The target is the Stress responsive A/B Barrel Domain from Bacteroidota, and the starting binder is a minibinder of 69 residues.

Target sequence: MKNASRRNFLITAAALTAGAAASAMPLVTMKANETAKYPVVHHVFFWLKNPSSTEDREKLIAGVKTLSKIETVRALRVGVVASTEKREVVDNSWAVSELIFFSDLEGQATYQTHPIHLEFIKNCSHLWEKVIVYDAVDV

Starting binder sequence: NAREYRRRARRYLREARADPRLRKLHRQLRRIHRRQRRAFGPAEAYQSVALIYEIVQEHGATDDDEVLP

Backbone model:
């Protein structure tokens, strides 16, 4: 199940052209489980007051990146809308996304009121008009 | 600095305790102080209290539920 990222490795590993024997070595990937031990996900989407302002977008991105300094944040990804195929179920109206992984619910709770997070709010909350938060836990 | 945040936080806790409109905020600040102190130590806990109080006041709110995404 965790072997989804192995498709191109087999081609590279099989640079020897000795035939079918090289195809018998499927790679088991470890990468897919790096965050599996961090089952609490905090996923936030921001809409800018000024969506066409690259300056405001960059300030918000920089602000969100400071959250990785909080001790209970195990992983942080900051994103913008990807250029994937347009589909009705794909919401591409937001400006910046924040994806955070925690070890447990206490880690999320202490993050919420951590001084670094509060300074981010003080410095950046004027930039956005709307925020949506999806908190999830692995099953 | 850490000394200034502690002074501000202690003042804000007294102000919130004394104002009936801030009763919920006072309970929230005490709970937050205990949690943050256990997790990150006393200096960061006072900083959290001070910053939350100021954010709540800047938004014209009476508790932290309205202001923290």
């Amino acid at each position: 199940m965790k072997n989804a990222s192995r498709r191109n490795f087999l081609i590279t590993a099989a640079a020897l052209t000795a035939g079918a024997a090289a195809s018998a070595m499927p790679l088991v990937t470890m990468k897919a489980n790096e965050t599996a031990k961090y089952p609490v996900v905090h996923h936030v989407f921001f809409w800018l007051k000024n969506p066409s302002s690259t300056e405001d977008r960059e300030k918000l991105i920089a602000g969100v990146k400071t959250l990785s300094k909080i001790e209970t944040v195990r992983a942080l990804r900051v994103g913008v809308v990807a250029s994937t195929e347009k589909r009705e179920v794909v919401d591409n109206s937001w400006a910046v996304s924040e994806l955070i992984f925690f070890s447990d619910l206490e880690g999320q709770a202490t993050y919420q009121t951590h001084p670094i997070h509060l300074e981010f709010i003080k410095n950046c909350s004027h930039l956005w008009e709307k925020v949506i938060v999806y908190d999830a836990v692995d099953v | 600095n850490a000394r200034e945040y502690r002074r501000r936080a202690r003042r804000y806790l007294r102000e919130a305790r004394a104002d009936p409109r801030l009763r919920k905020l006072h309970r929230q600040l005490r709970r937050i102080h205990r949690r943050q102190r256990r997790a990150f130590g006393p200096a960061e806990a006072y900083q959290s209290v001070a910053l939350i109080y100021e954010i709540v006041q800047e938004h014209g709110a009476t508790d932290d539920d309205e202001v923290l995404p």

Every structure and every outcome below is computed, a model's judgement of the interface rather than a laboratory measurement.

### Mutant 1

The first mutant carries p.Glu58Ile and p.Leu68Tyr. Glu58, on binder helix 3, makes only slight contact with target Lys122. Leu68, in the C-terminal loop, packs against target Leu118 and Ile121, and its backbone hydrogen-bonds to Gln112.

Quick pass on p.Glu58Ile with p.Leu68Tyr: the pair seems, by prediction, to hurt binding badly. The model settles on no trustworthy pose, so no new contacts can be read. One possible reason is that the larger, polar-tipped tyrosine fits poorly where leucine sat, but the two mutations are not separated. The starting design remains the running best.

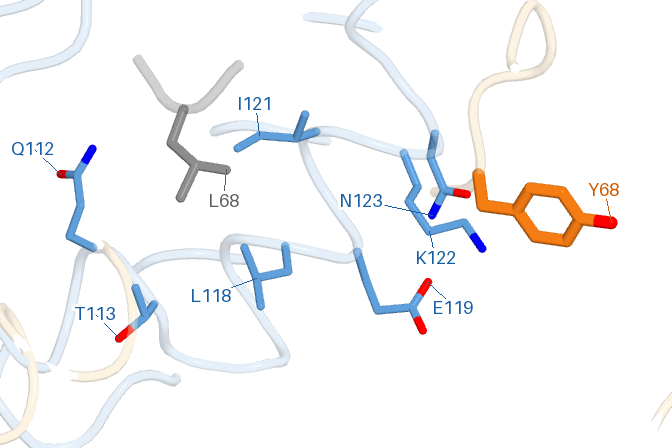
Close-up of p.Leu68Tyr laid onto the earlier design's pose, near target Gln112, Leu118 and Ile121, with the old side chain gray, the new one orange and the target's residues blue. Each close-up shows one of several predicted models, with close polar atoms joined by dashes; a bond that most other predictions lack is treated as absent in the text.

### Mutant 2

This mutant combines p.Glu44Lys and p.Glu54Arg, both on binder helix 3. Glu44 lightly touches target His114 and Pro115, while Glu54 forms a salt bridge with target Lys122.

The predicted effect of p.Glu44Lys and p.Glu54Arg on target engagement is comparable to the running best, which stays in place. Lys44 gains a salt bridge with target Glu71 and packs on Pro115. Arg54 has no steady target contact, as expected for a positive charge facing Lys122. The gained ion pair may offset the lost one.

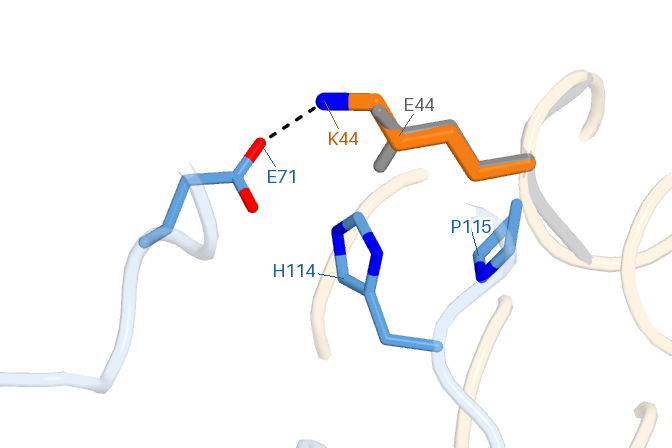
Close-up of p.Glu44Lys, with target Glu71, His114 and Pro115.

### Mutant 3

The mutations are p.Gln36Leu and p.Leu51Ala. Gln36, on binder helix 2, packs on target Thr110 and Thr113, and its side chain hydrogen-bonds to both of their backbones and to the Thr113 side chain. Leu51, on helix 3, packs on target Pro115, Leu118 and Glu119.

Together, p.Gln36Leu and p.Leu51Ala are predicted to leave the binder much weaker, and the running best is unchanged. The pose is not reliable enough to show new contacts. Alanine is far smaller than leucine, so a loss of greasy contact at position 51 is a plausible cause, though Leu36 could share in it.

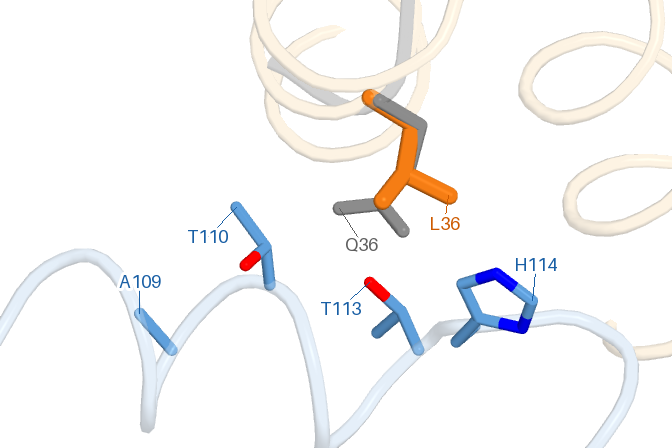
Close-up of p.Gln36Leu, with target Ala109, Thr110, Thr113 and His114.

### Mutant 4

Here p.Gln36Ser joins p.Pro69Tyr. Gln36 has the threonine contacts described above. Pro69, the last binder residue, packs on target Ile121, Trp128 and Val131, and its backbone hydrogen-bonds to Gln112.

If p.Gln36Ser and p.Pro69Tyr are made, the binder is predicted to bind the target about equally well; neither is carried forward. Ser36 only grazes Thr113. Tyr69 still packs on Trp128 and Val131, and its backbone now hydrogen-bonds to both Gln112 and His117, while neighboring Leu68 loses its contacts. The aromatic ring at the tail may compensate for what the short serine gives up.

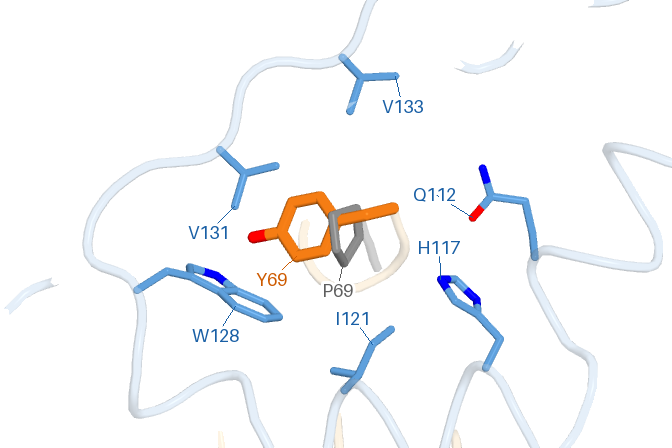
Close-up of p.Pro69Tyr, with target Gln112, His117, Trp128 and Val131.

### Mutant 5

This mutant has p.Gln36Arg and p.Glu54Pro. Gln36 again starts with its hydrogen bonds to target Thr110 and Thr113, and Glu54 with its salt bridge to Lys122.

When p.Gln36Arg and p.Glu54Pro are modeled, the complex with the target is strongly destabilized, and the running best stands. The model offers no dependable pose. Proline inside a helix disrupts its hydrogen bonding, so p.Glu54Pro probably disturbs helix 3 itself, but the contribution of Arg36 remains unknown.

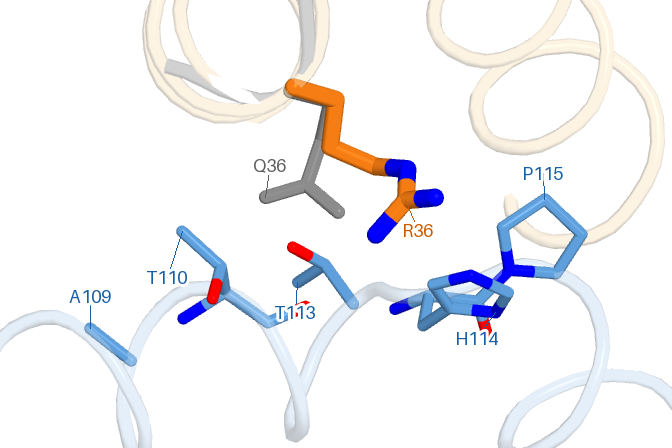
Close-up of p.Gln36Arg laid onto the earlier design's pose, with target Ala109, Thr110, Thr113 and His114.

### Mutant 6

Three mutations come together: p.Arg35Val, p.Gln36Trp and p.Pro69Ser. Arg35, on helix 2, forms a salt bridge with target Glu106 and packs on Ala109 and Thr110. Gln36 bonds to the threonines, and Pro69 packs on Ile121, Trp128 and Val131.

If we introduce all three, what the model leads us to expect is much looser binding; the running best is kept. Val35 has no steady contact. Trp36 packs on Thr110, Thr113, His114 and Pro115 and keeps a hydrogen bond to Thr113. Ser69 retains only a backbone hydrogen bond, now to His42. The small, polar serine probably cannot replace proline's nonpolar packing, although the other changes may also contribute.

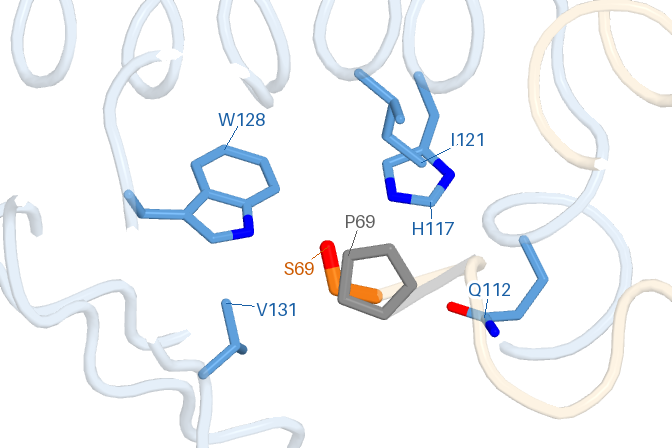
Close-up of p.Pro69Ser, with target Gln112, His117, Ile121, Trp128 and Val131.

### Mutant 7

The mutations p.Arg35Gln, p.Gln36Leu and p.Phe40Leu all fall on helix 2. Arg35 pairs with target Glu106, Gln36 bonds to Thr110 and Thr113, and Phe40 packs on Glu71, Thr72, Thr110 and His114.

Quick pass on p.Arg35Gln, p.Gln36Leu and p.Phe40Leu: the set seems binding-neutral by prediction, and the running best does not change. The pose shifts. Gln35 has no steady contact, Leu36 packs on both threonines, and Leu40 keeps Thr110 and His114. Nonpolar packing may make up for the lost polar bonds.

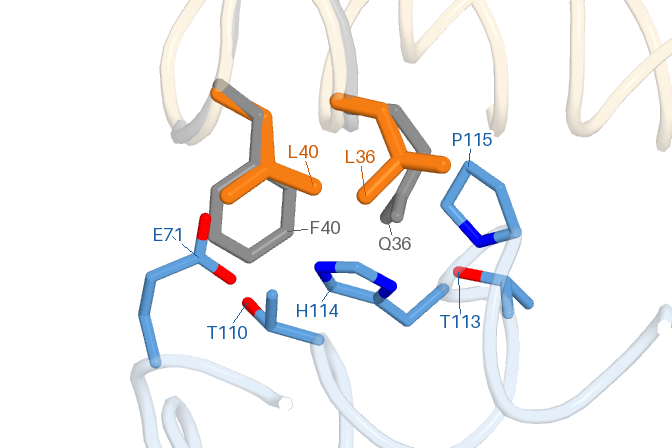
Close-up of p.Gln36Leu and p.Phe40Leu with the old binder laid onto the new pose, near target Glu71, Thr110, Thr113 and His114.

### Mutant 8

This mutant brings p.Phe40Ser, p.Ser48Arg and p.Leu51Asn. Phe40 has the contacts just given. Ser48, on helix 3, hydrogen-bonds through its side chain to the backbone of target Thr113, and Leu51 packs on Pro115, Leu118 and Glu119.

The predicted effect of p.Phe40Ser, p.Ser48Arg and p.Leu51Asn on target engagement is a large reduction relative to the running best, which is retained. No pose is trustworthy enough to read. Two nonpolar side chains become polar while a small one becomes bulky and charged, any of which could be costly; the mutant cannot say which matters most.

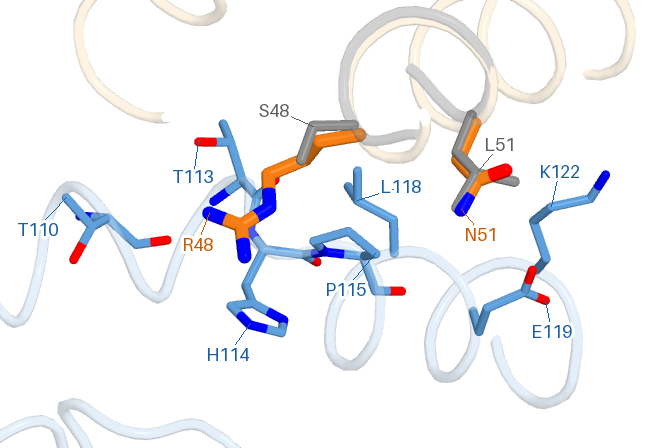
Close-up of p.Ser48Arg and p.Leu51Asn laid onto the earlier design's pose, with target Thr113, Pro115, Leu118 and Glu119.

### Mutant 9

The changes are p.Arg35Tyr, p.Ile55Thr and p.Leu68Phe. Arg35 pairs with target Glu106; Ile55, on helix 3, packs on Leu118, Ile121 and Lys122; Leu68 packs on Leu118 and Ile121 and bonds to Gln112 through its backbone.

Together, p.Arg35Tyr, p.Ile55Thr and p.Leu68Phe are predicted to leave the binder far weaker, so none is kept. The pose shifts. Tyr35 packs on target Leu16 and Thr110, Phe68 still packs on Leu118 and Ile121, but Thr55 has no steady contact. The Glu54 salt bridge to Lys122 also disappears. Replacing isoleucine with smaller, more polar threonine is a likely contributor.

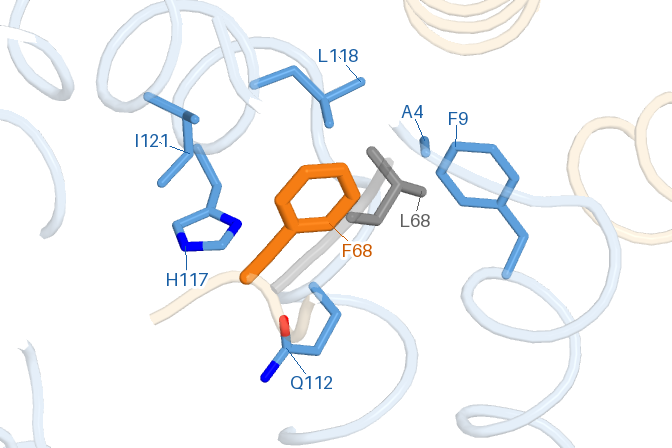
Close-up of p.Leu68Phe with the old binder laid onto the new pose, near target Gln112, His117, Leu118 and Ile121.

### Mutant 10

This one combines p.Ala39Phe, p.Leu51Ser and p.Ile52Ala. Ala39, on helix 2, packs on target Thr110. On helix 3, Leu51 packs on Pro115, Leu118 and Glu119, and Ile52 on Thr113 and Leu118.

If p.Ala39Phe, p.Leu51Ser and p.Ile52Ala are made, the binder is predicted to bind the target worse, and the running best holds. Phe39 reaches Glu106 and Thr110, but Ser51 retains only Leu118, and Ala52 merely grazes it. The likely cost is nonpolar surface lost on helix 3, with the shares of positions 51 and 52 unresolved.

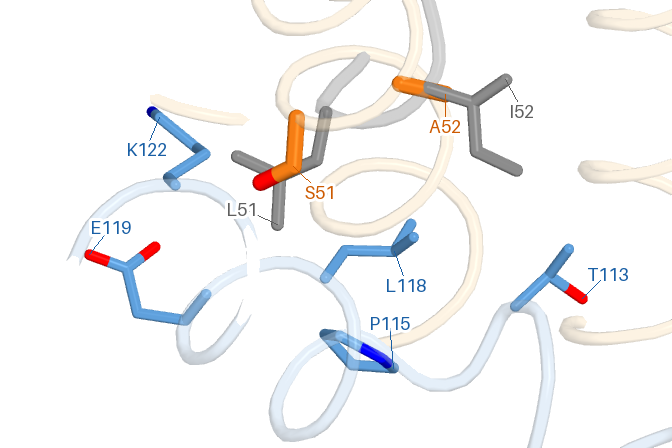
Close-up of p.Leu51Ser and p.Ile52Ala, with target Thr113, Pro115, Leu118 and Glu119.

### Mutant 11

The mutations are p.Gln47Arg and p.Ile52Trp, both on helix 3. Gln47 packs on target Pro115, and Ile52 packs on Thr113 and Leu118.

When p.Gln47Arg and p.Ile52Trp are modeled, the complex with the target is stabilized, and this mutant becomes the running best with both mutations carried forward. Arg47 still packs on Pro115, and Trp52 packs on Leu118 but no longer on Thr113. Elsewhere, Pro69 gains packing on Phe46 while losing its backbone bond to Gln112. Tryptophan's large nonpolar surface may help, though the contacts alone do not settle it.

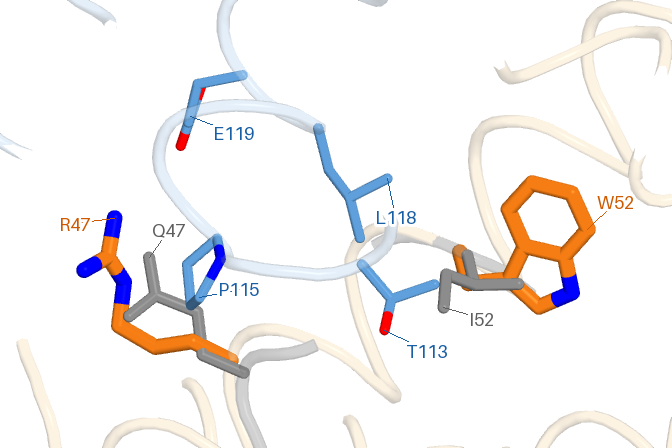
Close-up of p.Gln47Arg and p.Ile52Trp, with target Thr113, Pro115, Leu118 and Glu119.

### Mutant 12

Now p.Ala18Arg, p.Glu44Ala and p.Arg47Gln are introduced; the last restores the starting residue. Ala18, on helix 1, has no steady target contact. Glu44 and Arg47 both pack on target Pro115.

If we introduce these three, what the model leads us to expect is tighter binding, and all three enter the running best. Arg18 still has no steady contact, while Ala44 and Gln47 both pack on Pro115. Binder Arg8 now sits near Lys122, an unfavorable pairing of like charges. The contacts therefore do not explain the gain.

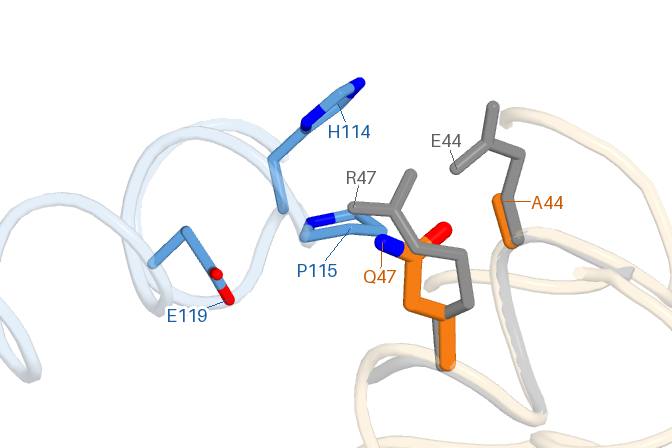
Close-up of p.Glu44Ala and p.Arg47Gln, with target His114, Pro115 and Glu119.

### Mutant 13

This mutant tests p.Trp52Ala and p.Asp64Ile. Trp52 packs on target Leu118, while Asp64, in the C-terminal loop, has no steady target contact.

Quick pass on p.Trp52Ala with p.Asp64Ile: the pair seems, by prediction, to help binding, and both mutations join the running best. Ala52 only brushes Leu118, and Ile64 still lacks steady contact. Elsewhere, Arg38 forms a salt bridge with Glu106, Glu58 forms one with Lys122, and Arg8 no longer crowds Lys122. These better-matched charges may account for the gain, but neither mutation can be credited alone.

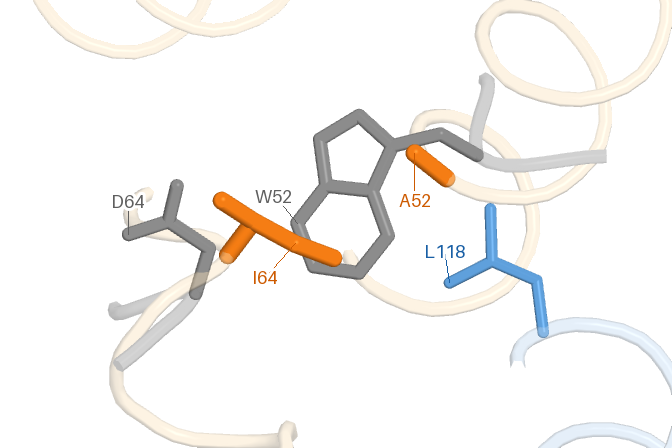
Close-up of p.Trp52Ala and p.Asp64Ile, with target Leu118.

### Mutant 14

The mutations are p.Leu51Glu, p.His59Gln and p.Leu68Phe. Leu51 now packs on target Pro115, Leu118, Glu119 and Lys122. His59, near the end of helix 3, hydrogen-bonds to Ser125, and Leu68 has only light contacts, including Leu118 and Ile121.

The predicted effect of p.Leu51Glu, p.His59Gln and p.Leu68Phe on target engagement is a large reduction relative to the running best, which stays. Glu51 keeps Leu118 but sits near the like charge of Glu119. Gln59 preserves the Ser125 bond, and Phe68 packs on Thr113, Leu118 and Ile121. Charge repulsion at position 51 is the plainest likely cause, though not an isolated one.

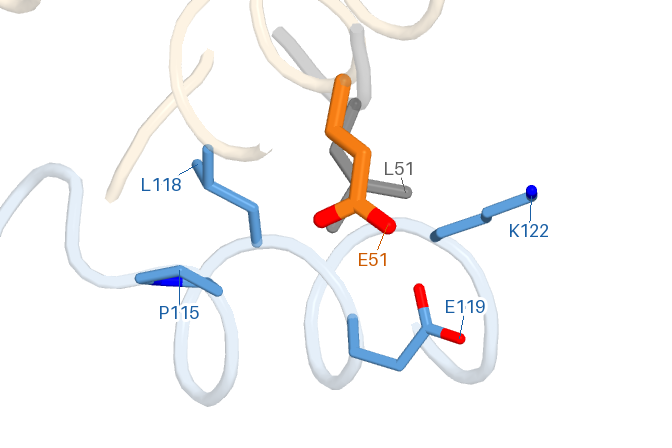
Close-up of p.Leu51Glu, with target Pro115, Leu118, Glu119 and Lys122.

### Mutant 15

Here p.Tyr5Arg accompanies p.Ile55Met. Tyr5, on helix 1, lightly touches target Glu119, and Ile55 packs on Leu118, Ile121 and Lys122.

Together, p.Tyr5Arg and p.Ile55Met are predicted to leave the binder much weaker, and neither is retained. Arg5 has no steady contact, while Met55 packs on the same residues as isoleucine did. His59 loses its bond to Ser125, and Pro69 loses Phe46 and His117. These losses may contribute, but the contacts do not fully explain so large a drop.

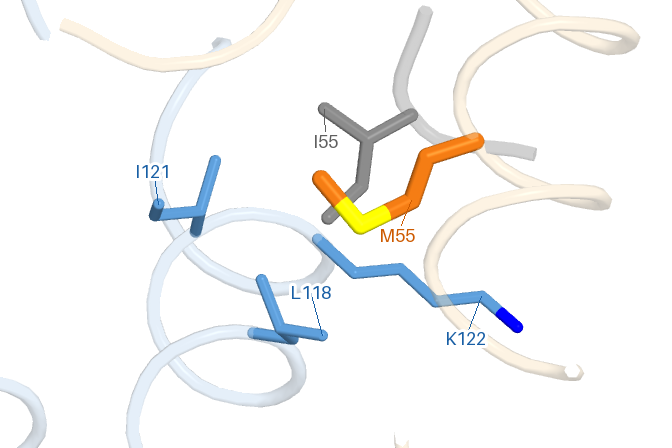
Close-up of p.Ile55Met, with target Leu118, Ile121 and Lys122.

### Mutant 16

Helix 2 receives p.Ile32Val and p.Arg38Leu. Ile32 packs on target Thr113, and Arg38 forms a salt bridge with Glu106.

If p.Ile32Val and p.Arg38Leu are made, the binder is predicted to bind the target about equally well, and the running best is unchanged. Val32 still packs on Thr113, as its similar nonpolar character would suggest. Leu38 has no steady contact, so the salt bridge to Glu106 may add little here.

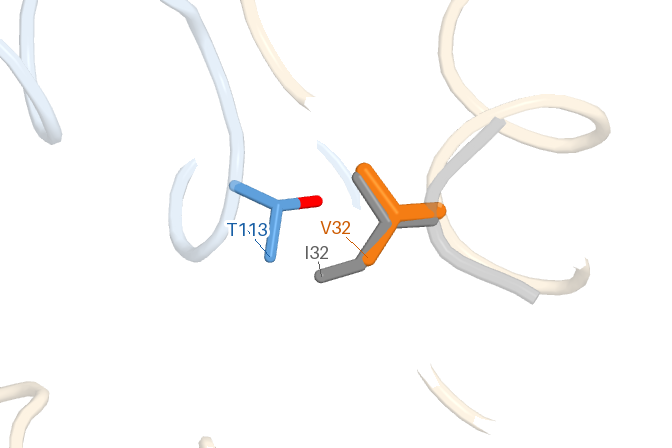
Close-up of p.Ile32Val, with target Thr113.

### Mutant 17

This mutant pairs p.Tyr5Lys with p.Pro69Ile. Tyr5 touches target Glu119 lightly, and Pro69 packs on Phe46, His117, Ile121 and Trp128.

When p.Tyr5Lys and p.Pro69Ile are modeled, the complex with the target is essentially unaffected, and neither mutation is carried forward. Lys5 has no steady contact. Ile69 packs on Phe46, Ile121, Trp128 and Val131, and its backbone hydrogen-bonds to Gln112 and His117. Isoleucine probably works here because it, too, is nonpolar.

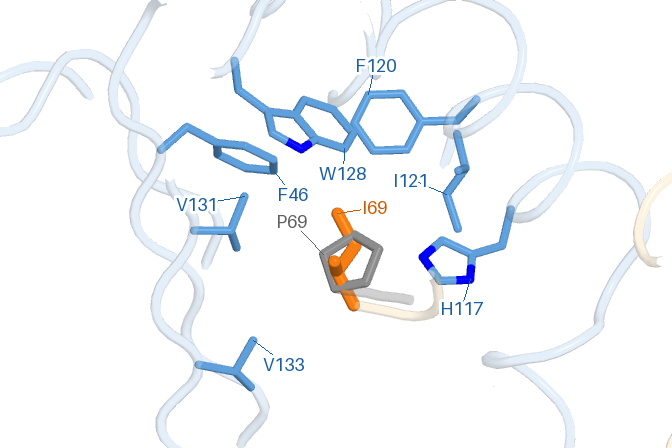
Close-up of p.Pro69Ile, with target Phe46, His117, Ile121, Trp128 and Val131.

### Mutant 18

Three mutations are made: p.Ile32Phe, p.Ala52Gly and p.Pro69Lys. Ile32 packs on target Thr113, Ala52 brushes Leu118, and Pro69 packs on Phe46, His117, Ile121 and Trp128.

If we introduce these three, what the model leads us to expect is much looser binding, so the running best remains. Phe32 packs on Thr113 and Leu118, Gly52 has no steady contact, and Lys69 only grazes Gln112 and Val133. A charged lysine is a poor match for the nonpolar surface that proline covered, although Phe32 and Gly52 may also do harm.

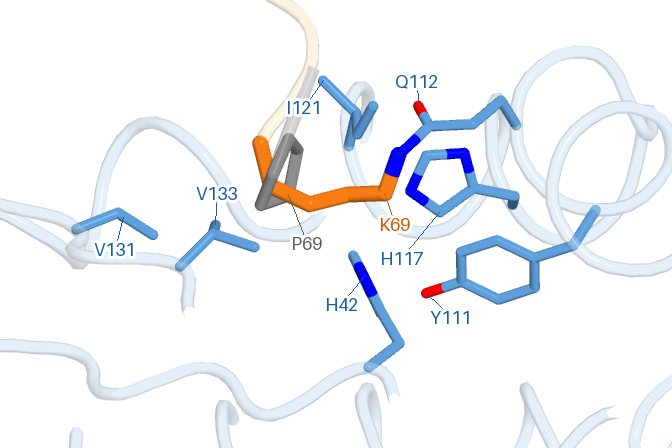
Close-up of p.Pro69Lys, with target His42, Gln112, His117, Ile121 and Val133.

### Mutant 19

This mutant has p.Ala39Tyr and p.Ala52Val. Ala39, on helix 2, lightly touches target Thr110, and Ala52, on helix 3, brushes Leu118.

Quick pass on p.Ala39Tyr with p.Ala52Val: the pair seems binding-neutral by prediction, and the running best stands. Tyr39 hydrogen-bonds to Glu106 and packs on it and Thr110, while Val52 packs on Leu118. Arg38, however, loses its salt bridge to Glu106. The new contacts may simply offset that loss.

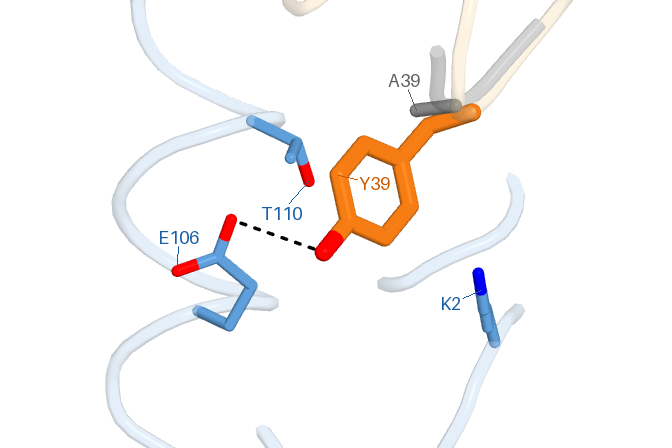
Close-up of p.Ala39Tyr, with target Lys2, Glu106 and Thr110.

### Overall best and lessons

The overall best is the design established by Mutant 13. It differs from the start by p.Ala18Arg, p.Glu44Ala, p.Ile52Ala and p.Asp64Ile, and its predicted binding is far better.

Final binder sequence: NAREYRRRARRYLREARRDPRLRKLHRQLRRIHRRQRRAFGPAAAYQSVALAYEIVQEHGATDIDEVLP

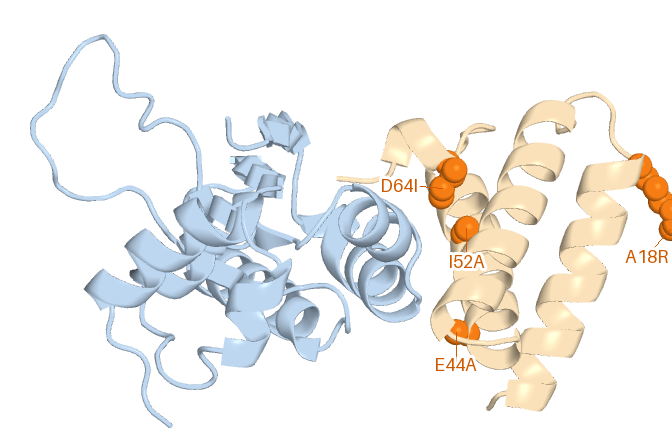
The whole final complex, with the target pale blue, the binder pale orange and the side chains that differ from the start shown as orange spheres.

The predictions favor a binder that lays a nonpolar strip of helix 3 along the target helix containing Leu118 and Ile121. Leu51 and Ile55 carry much of this strip. Every replacement of Leu51, whether small, polar or acidic, accompanies a predicted loss; so do threonine and methionine at position 55. Because other mutations are always present, the safest reading is to keep both residues, not to assign either a fixed value.

At the C-terminus, position 69 favors a nonpolar or aromatic side chain facing Ile121 and Trp128. Proline, tyrosine and isoleucine all appear in designs that hold their level, whereas serine and lysine appear in much weaker ones. Leu68 is best left alone, since its tyrosine and phenylalanine versions fare badly, always in company.

On helix 2, position 32 tolerates valine, and position 40 tolerates leucine; phenylalanine at 32 and serine at 40 occur in poor combinations. Gln36 makes attractive bonds to Thr110 and Thr113, yet serine or leucine can replace it without a predicted loss in some settings.

Charge should complement the target: acidic residues near Lys122, basic ones near Glu106. Individual salt bridges nevertheless look dispensable, as the neutral changes at Glu54 and Arg38 show. What to avoid is proline within helix 3, acid beside Glu119, and polar or charged groups in place of the nonpolar contacts. Finally, the contacts do not fully explain the improvements, so the benefits of the changes at positions 18, 44, 52 and 64 are best treated as belonging to their combinations.